Designing a minibinder against the ribonuclease VapC

The site on this bacterial ribonuclease VapC poses a mixed chemical problem. Greasy side chains, which favor burial, lie beside charged ones, which need water or a partner of opposite charge. A helical binder of 64 residues has to accommodate both.

The target sequence is: MNSVVLDTSVVIKWLNQSSEENIDKADEIMEAALRGKIKLFAPELARYECGNVLLKGKKMNPSEAQIVLGTAYALPITFISESEDMAKETFEIAFGMGITYYDAAFLCLAKKIDATLVTENIKHQAESKGIKVVSLSEYIVVS

The starting binder is: DAERELERFRRAADSAGDDHEGEIELFMEYLRYRREFRANGGFSLDLARQYSSVYIEFLRRLQR

Modelled complex:
Amino acid sequence: MNSVVLDTSVVIKWLNQSSEENIDKADEIMEAALRGKIKLFAPELARYECGNVLLKGKKMNPSEAQIVLGTAYALPITFISESEDMAKETFEIAFGMGITYYDAAFLCLAKKIDATLVTENIKHQAESKGIKVVSLSEYIVVS
Amino acid sequence: DAERELERFRRAADSAGDDHEGEIELFMEYLRYRREFRANGGFSLDLARQYSSVYIEFLRRLQR
């Protein structure tokens, strides 16, 4: 059973109340997880990023946000807290690739659990670090 | 209308009982219907609440 790390941009597909691109692909990932074919993970950071997207990007009022946050907590995703070892490795990844610490946290988790990172934005340099990264539109769930 | 379809999904889910594969198939039908609605202008806030409650219920049932 394959492990998948979800970027926040993918998780938002399930939370948004209006049209989004590649929702059909996101729903296929959800189906595979519910059928036990893959396991879904994200860094705990993704919870905070989702909250900020709802507040700033979608400009939701509290009533709208309460509905969506309830949905976020029902998703079949295991959220992983950062450890000291992960923080050190996240920093090394961020420094070596010239990316933010936040972006590197997703890569670090994917590396740690031998998972594919699924995202809307591919950073091609990640594969030179032995980390699989696939765009949501190109990800194929094998059953 | 949307409220009638929502009630249909609720009743179908109750009829599925402990058929896990059937519940997943019903949920995937629900998700396809939801995508079509979102593509065609989205939900009012009241309807979004109702659909979200069904969505959460499906997710919780399927993860038991």

Every structure and outcome here comes from a computer prediction, and none from an experiment. Each round makes several replacements in the current lead, the best design so far, and is judged against it.

What comes of changing the binder's Ser15 to Ala and Ala48 to Phe? Ser15, in the first helix, has no stable contact with the target, and Ala48, in the third, only grazes target Gln17. Predicted affinity is higher, and this becomes the current lead. Ala15 stays off the interface, while Phe48 rests against target Ile67 and Val68. Covering those hydrophobic residues with a ring probably explains the gain, though the two replacements are not tested separately.

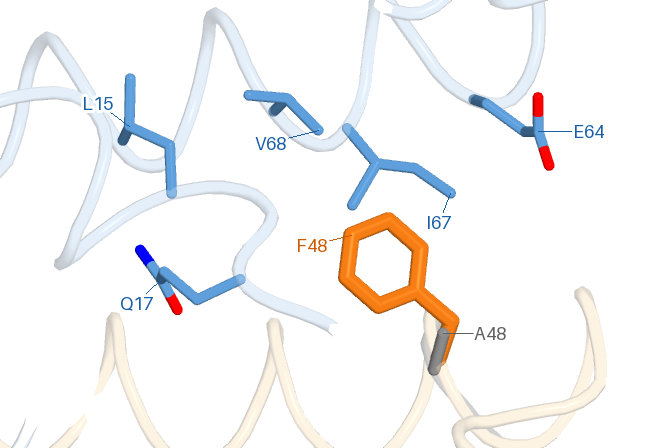
Ala48 to Phe near target Gln17, Ile67 and Val68, with the old side chain gray, the new one orange and target residues blue. Each close-up shows one of several predicted models, with close polar atoms joined by dashes; a bond that most other predictions lack is treated as absent in the text.

How does the second helix take Glu25 to Asp and Met28 to Leu? Glu25 brushes target Arg35, and Met28 lies against target Asp27 and Glu31. The variant is expected to be a much weaker binder. The model cannot place it reliably, so no new contacts are available to explain why such conservative changes cost so much.

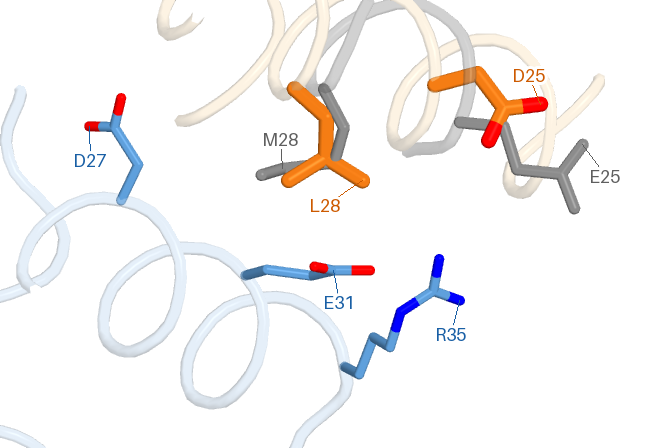
Met28 to Leu and Glu25 to Asp, with target Asp27, Glu31 and Arg35.

What about Met28 to Lys, Arg34 to Tyr and Leu59 to Phe? Met28 meets target Asp27 and Glu31, Arg34 skims target Trp14 and Leu15, and Leu59, in the third helix, nestles among target Met30, Ala74 and Leu75. The predicted effect is strongly negative, with no dependable binding geometry. A rigid ring may fit poorly in the leucine's place, but any of the three could be responsible.

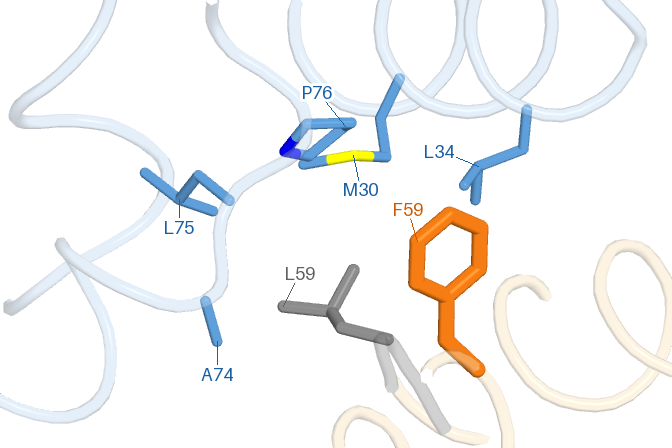
Leu59 to Phe, with target Met30, Leu34, Ala74 and Leu75.

Suppose Arg34 goes to Asn and Leu59 to Lys? The arginine is marginal to the interface, whereas the leucine covers the nonpolar patch around target Met30 and Leu75. This pair is predicted to weaken binding greatly. The binder shifts, Asn34 makes only glancing contacts, and Lys59 just reaches target Ala74. A charged side chain probably cannot settle into that oily patch.

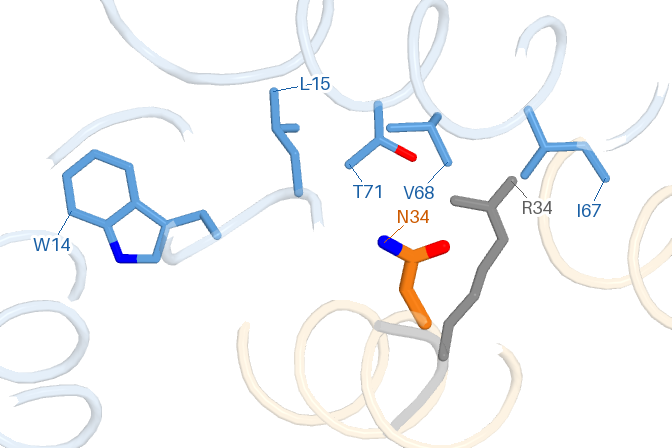
Arg34 to Asn, with target Trp14, Leu15, Ile67, Val68 and Thr71.

What do Glu21 to Asp and Ser52 to Gly do? In the current lead, Glu21 lightly contacts target Arg35, and Ser52 sits at the edge of target Ile67 and Thr71. Predicted affinity is essentially unchanged, and the lead stays. Asp21 forms a salt bridge with target Arg35, and Gly52 remains peripheral. Any benefit from the bridge may be offset by glycine's tendency to loosen a helix.

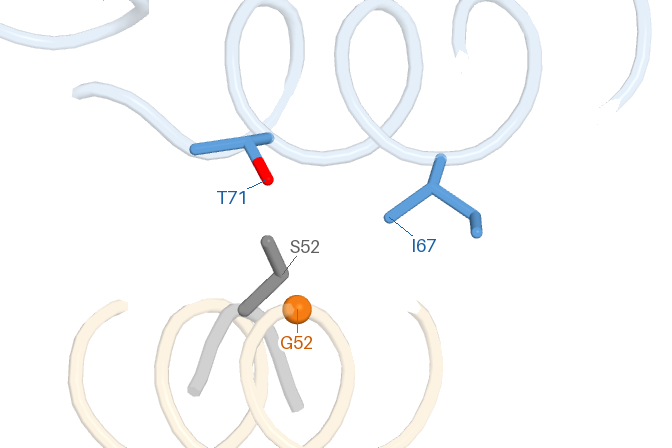
Ser52 to Gly, with target Ile67 and Thr71.

How do Ile24 to Leu, Arg49 to Pro and Leu59 to Met fare? Ile24 leans on target Arg35, Arg49 on target Ile67, and Leu59 on the nonpolar patch. The design is predicted to bind more weakly. Leu24 and Met59 both add contact with target Leu34, and Pro49 still meets target Ile67, so the contacts do not explain the loss. Proline, which lacks the backbone NH that a helix uses, is a plausible cause.

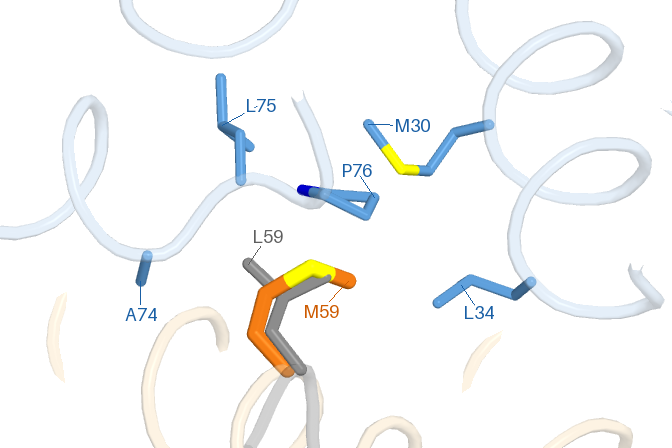
Leu59 to Met, with target Met30, Leu34, Ala74 and Leu75.

What follows from Met28 to Leu, Leu31 to Arg and Leu62 to Ile? Met28 touches target Asp27 and Glu31, Leu31 also lies against target Asp27, and Leu62 contacts target Leu34. The predicted effect is positive, and all three carry forward. Arg31 makes a salt bridge with target Asp27, while Leu28 keeps target Glu31 and Ile62 keeps target Leu34. Giving the acid a charged partner is the likeliest benefit. Leu28, part of an earlier losing pair, is evidently acceptable in this setting.

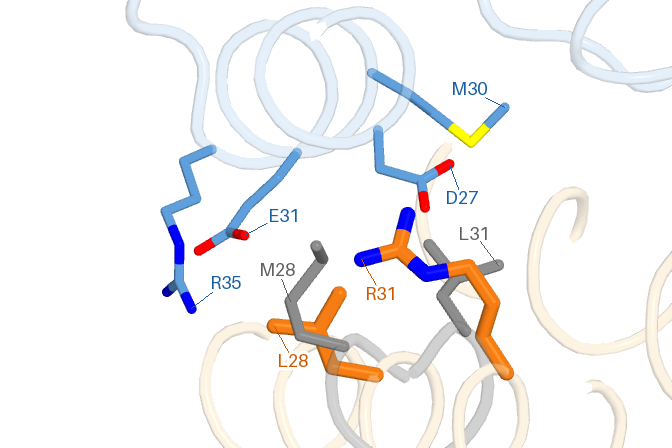
Met28 to Leu and Leu31 to Arg, with target Asp27, Met30, Glu31 and Arg35.

Where do Arg31 to Met, Arg38 to Lys and Arg49 to Lys take the design? Arg31 pairs with target Asp27, Arg38 hydrogen bonds to the backbone of target Asn16 and Gln17, and Arg49 rests on target Ile67. Predicted affinity is far lower. Met31 still touches the acid but cannot form a salt bridge, Lys38 meets target Ser18 without the backbone bonds, and Lys49 keeps its contact. The lost polar interactions probably matter most, since lysine lacks arginine's broad array of hydrogen bond donors.

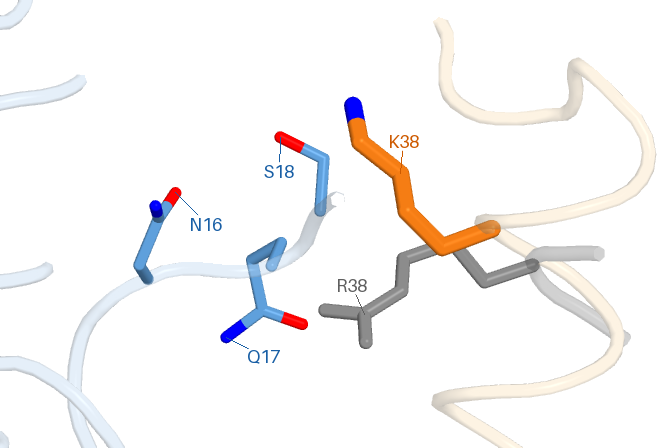
Arg38 to Lys, with target Asn16, Gln17 and Ser18.

What happens with Glu25 to Arg, Leu28 to Gly and Arg49 to Leu? Glu25 now bridges to target Arg35, Leu28 covers target Glu31, and Arg49 contacts target Ile67. A much weaker binder is expected. Arg25 and Gly28 lose hold of the target, Leu49 moves to target Glu64, and the repositioned binder gives up its salt bridges to target Asp27 and Arg35. Charge repulsion at 25 and the missing side chain at 28 could both contribute.

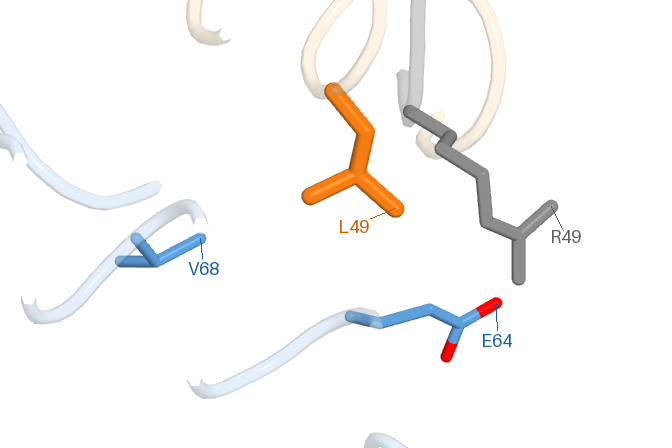
Arg49 to Leu, with target Glu64 and Val68.

And His20 to Thr, Glu25 to Asp and Ile56 to Val? His20 hydrogen bonds to the backbone of target Leu34, Glu25 pairs with target Arg35, and Ile56 spans target Gly70, Thr71 and Ala74. These replacements are predicted to weaken binding sharply. Asp25 preserves the salt bridge, but Thr20 loses the hydrogen bond and Val56 no longer reaches target Gly70. The side chains at 20 and 56 may simply be too short.

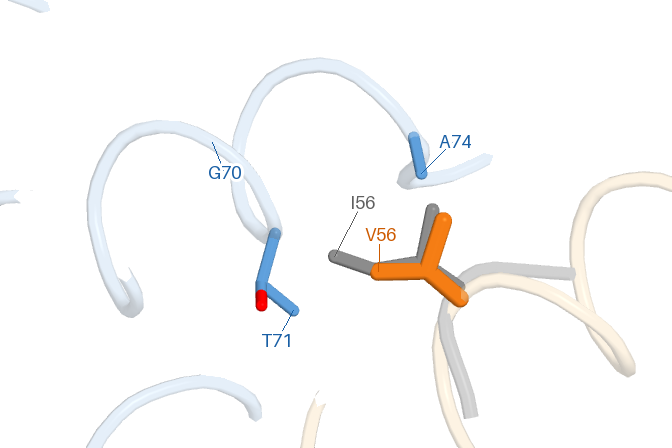
Ile56 to Val, with target Gly70, Thr71 and Ala74.

What if Ile24 to Val accompanies Glu25 to Asp? Ile24 sits against target Leu34 and Arg35, and Glu25 bridges to that same arginine. The variant is predicted to bind more tightly and becomes the current lead. Both new residues keep the same partners, so the contacts offer no clear explanation, though shorter side chains might fit more snugly. The lead now holds both Asp25 and Leu28, the pair that fared badly earlier, which shows how much context matters.

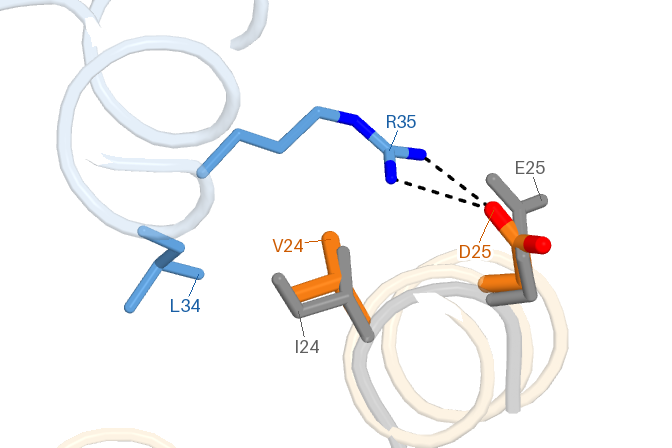
Ile24 to Val and Glu25 to Asp, with target Leu34 and Arg35.

What is the effect of Phe43 to Tyr, Gln50 to Leu and Arg64 to Gln? Phe43 lies in a loop, Gln50 in the third helix and Arg64 at the chain's end, and none holds a lasting contact with the target. Predicted affinity falls steeply, and the model finds no trustworthy arrangement. Contacts cannot account for this, but the binder's own fold may be affected.

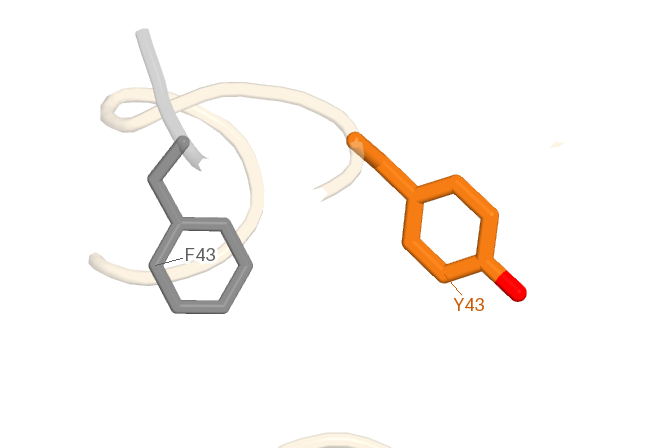
Phe43 to Tyr, with no target residue close enough to be drawn.

How about Phe27 to Val and Gln63 to Trp? Phe27 covers target Met30 and Leu34, while Gln63 hydrogen bonds to the backbone of target Ala74 and touches target Pro76. The predicted effect is large and negative, and the binder's placement becomes uncertain. Valine would cover less hydrophobic surface, and tryptophan may be too bulky to copy the glutamine's bond.

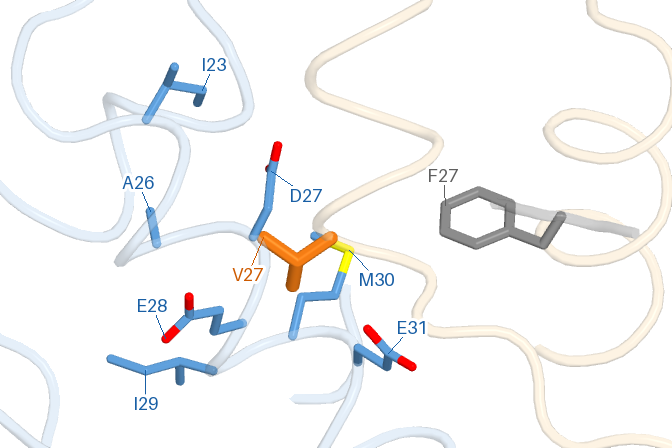
Phe27 to Val, with target residues including Asp27, Met30 and Glu31.

What results from Glu21 to Asp, Glu29 to Gly and Phe43 to Tyr? Of these, only Glu21 steadily engages the target, through a salt bridge with its Arg35. The design is expected to be a far weaker binder, and no reliable complex emerges. Glycine could destabilize the second helix, but the three effects cannot be separated.

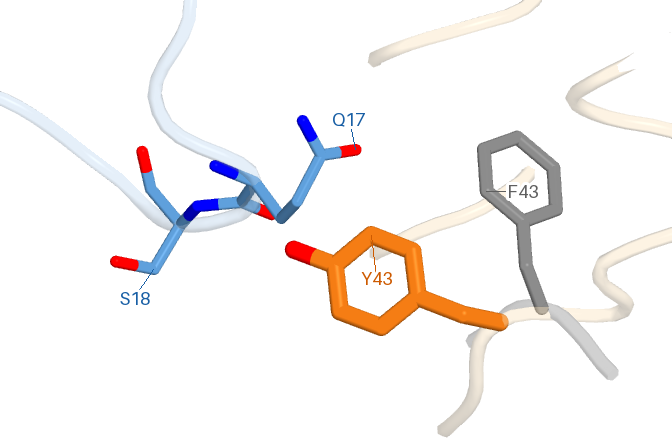
Phe43 to Tyr, with target Gln17 and Ser18.

How does Glu21 to Asp do alongside Glu36 to Asp? Glu21 pairs with target Arg35, and Glu36, further along the helix, has no regular target partner. Predicted affinity is again much lower, with no well-defined placement. Charge is conserved, so reach or aspartate's poorer helix preference may be at issue.

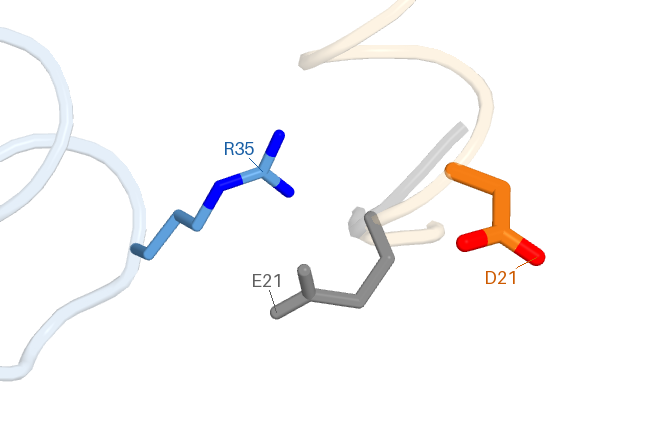
Glu21 to Asp, with target Arg35.

What about His20 to Thr with Glu21 to Asp? These neighbors hold the backbone of target Leu34 and the side chain of target Arg35, respectively. The variant is predicted to bind far more weakly, and its position is unresolved. Asp21 was tolerated earlier, when residue 25 was still Glu, so shortening both acids may be a problem, although Asp21 is never tested alone.

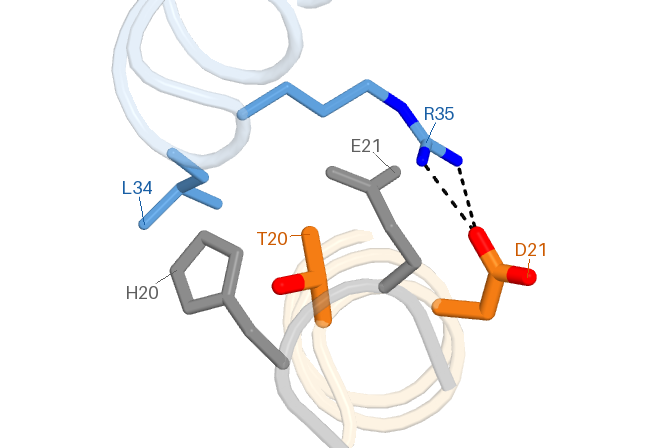
His20 to Thr and Glu21 to Asp, with target Leu34 and Arg35.

What do Glu21 to Arg and Arg49 to Lys bring? Glu21 bridges to target Arg35, and Arg49 lies along target Ile67. They are predicted to weaken binding severely, leaving the model unsure where the binder sits. Repulsion between the new arginine and the target's is the simplest reading, though Lys49 may contribute.

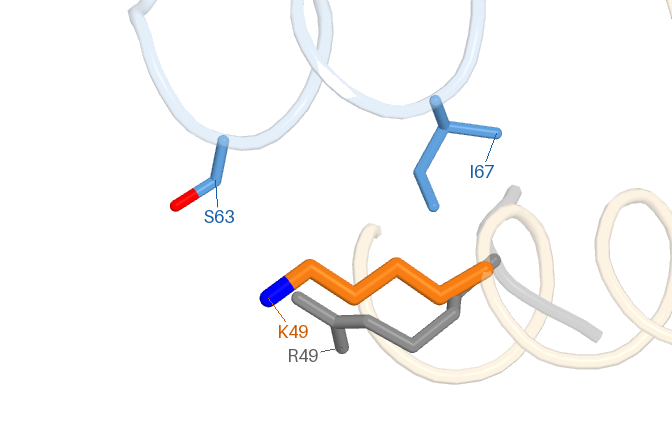
Arg49 to Lys, with target Ser63 and Ile67.

How does the design respond to Val24 to Thr and Leu59 to Glu? Val24 contacts target Leu34 and Arg35, and Leu59 sits among target Leu34, Ala74 and Leu75. Predicted affinity is far lower, and no convincing complex forms. Both replacements bring polar groups to hydrophobic surface, and burying the glutamate is probably especially costly.

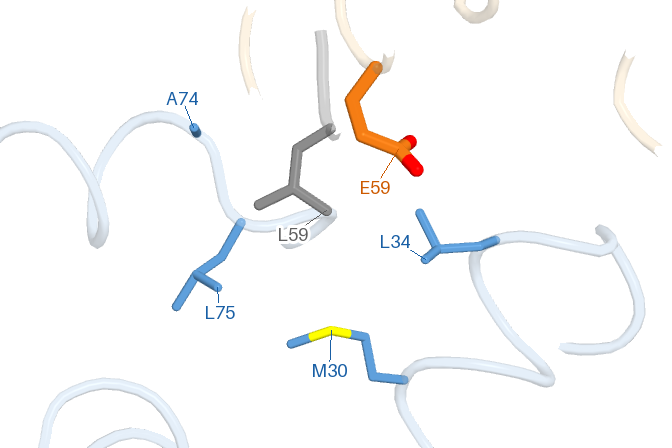
Leu59 to Glu, with target Met30, Leu34, Ala74 and Leu75.

The best design overall comes from round eleven and carries Ala15, Val24, Asp25, Leu28, Arg31, Phe48 and Ile62. Its interface is modelled with confidence, and it is expected to be a much stronger binder than the start.

Its sequence is: DAERELERFRRAADAAGDDHEGEVDLFLEYRRYRREFRANGGFSLDLFRQYSSVYIEFLRRIQR

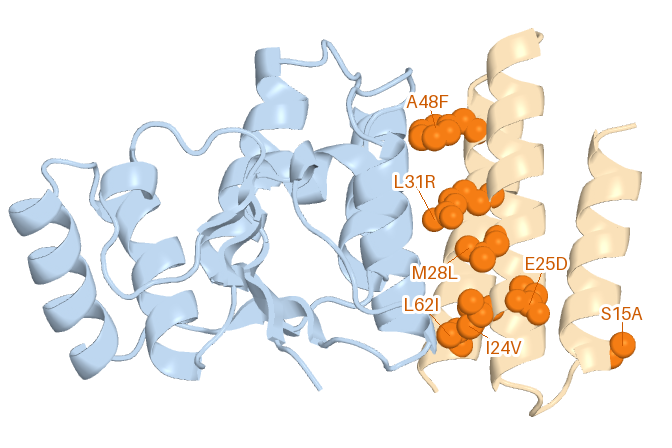
The final complex, with the target pale blue, the binder pale orange and side chains that differ from the start shown as orange spheres.

The predictions favor a binder that covers this target's hydrophobic surface and pairs with the charges beside it, although no replacement is tested alone. Nonpolar binder residues do the covering: Phe48 on target Ile67 and Val68, Tyr55 and Ile56 around target Thr71, and Val24, Phe27, Leu59 and Ile62 across the patch formed by target Met30, Leu34, Ala74 and Leu75. On the charged side, the predictions favor Arg31 and Arg35 facing target Asp27, and Glu21 and Asp25 facing target Arg35. The binder's His20, Arg38 and Gln63 secure the edges through hydrogen bonds to the target backbone.

They argue against charge at binder position 59, positive residues opposite target Arg35, smaller side chains at 20, 27 and 56, lysine in place of Arg38, and proline within the third helix. Even conservative or distant replacements need checking in the design that will carry them.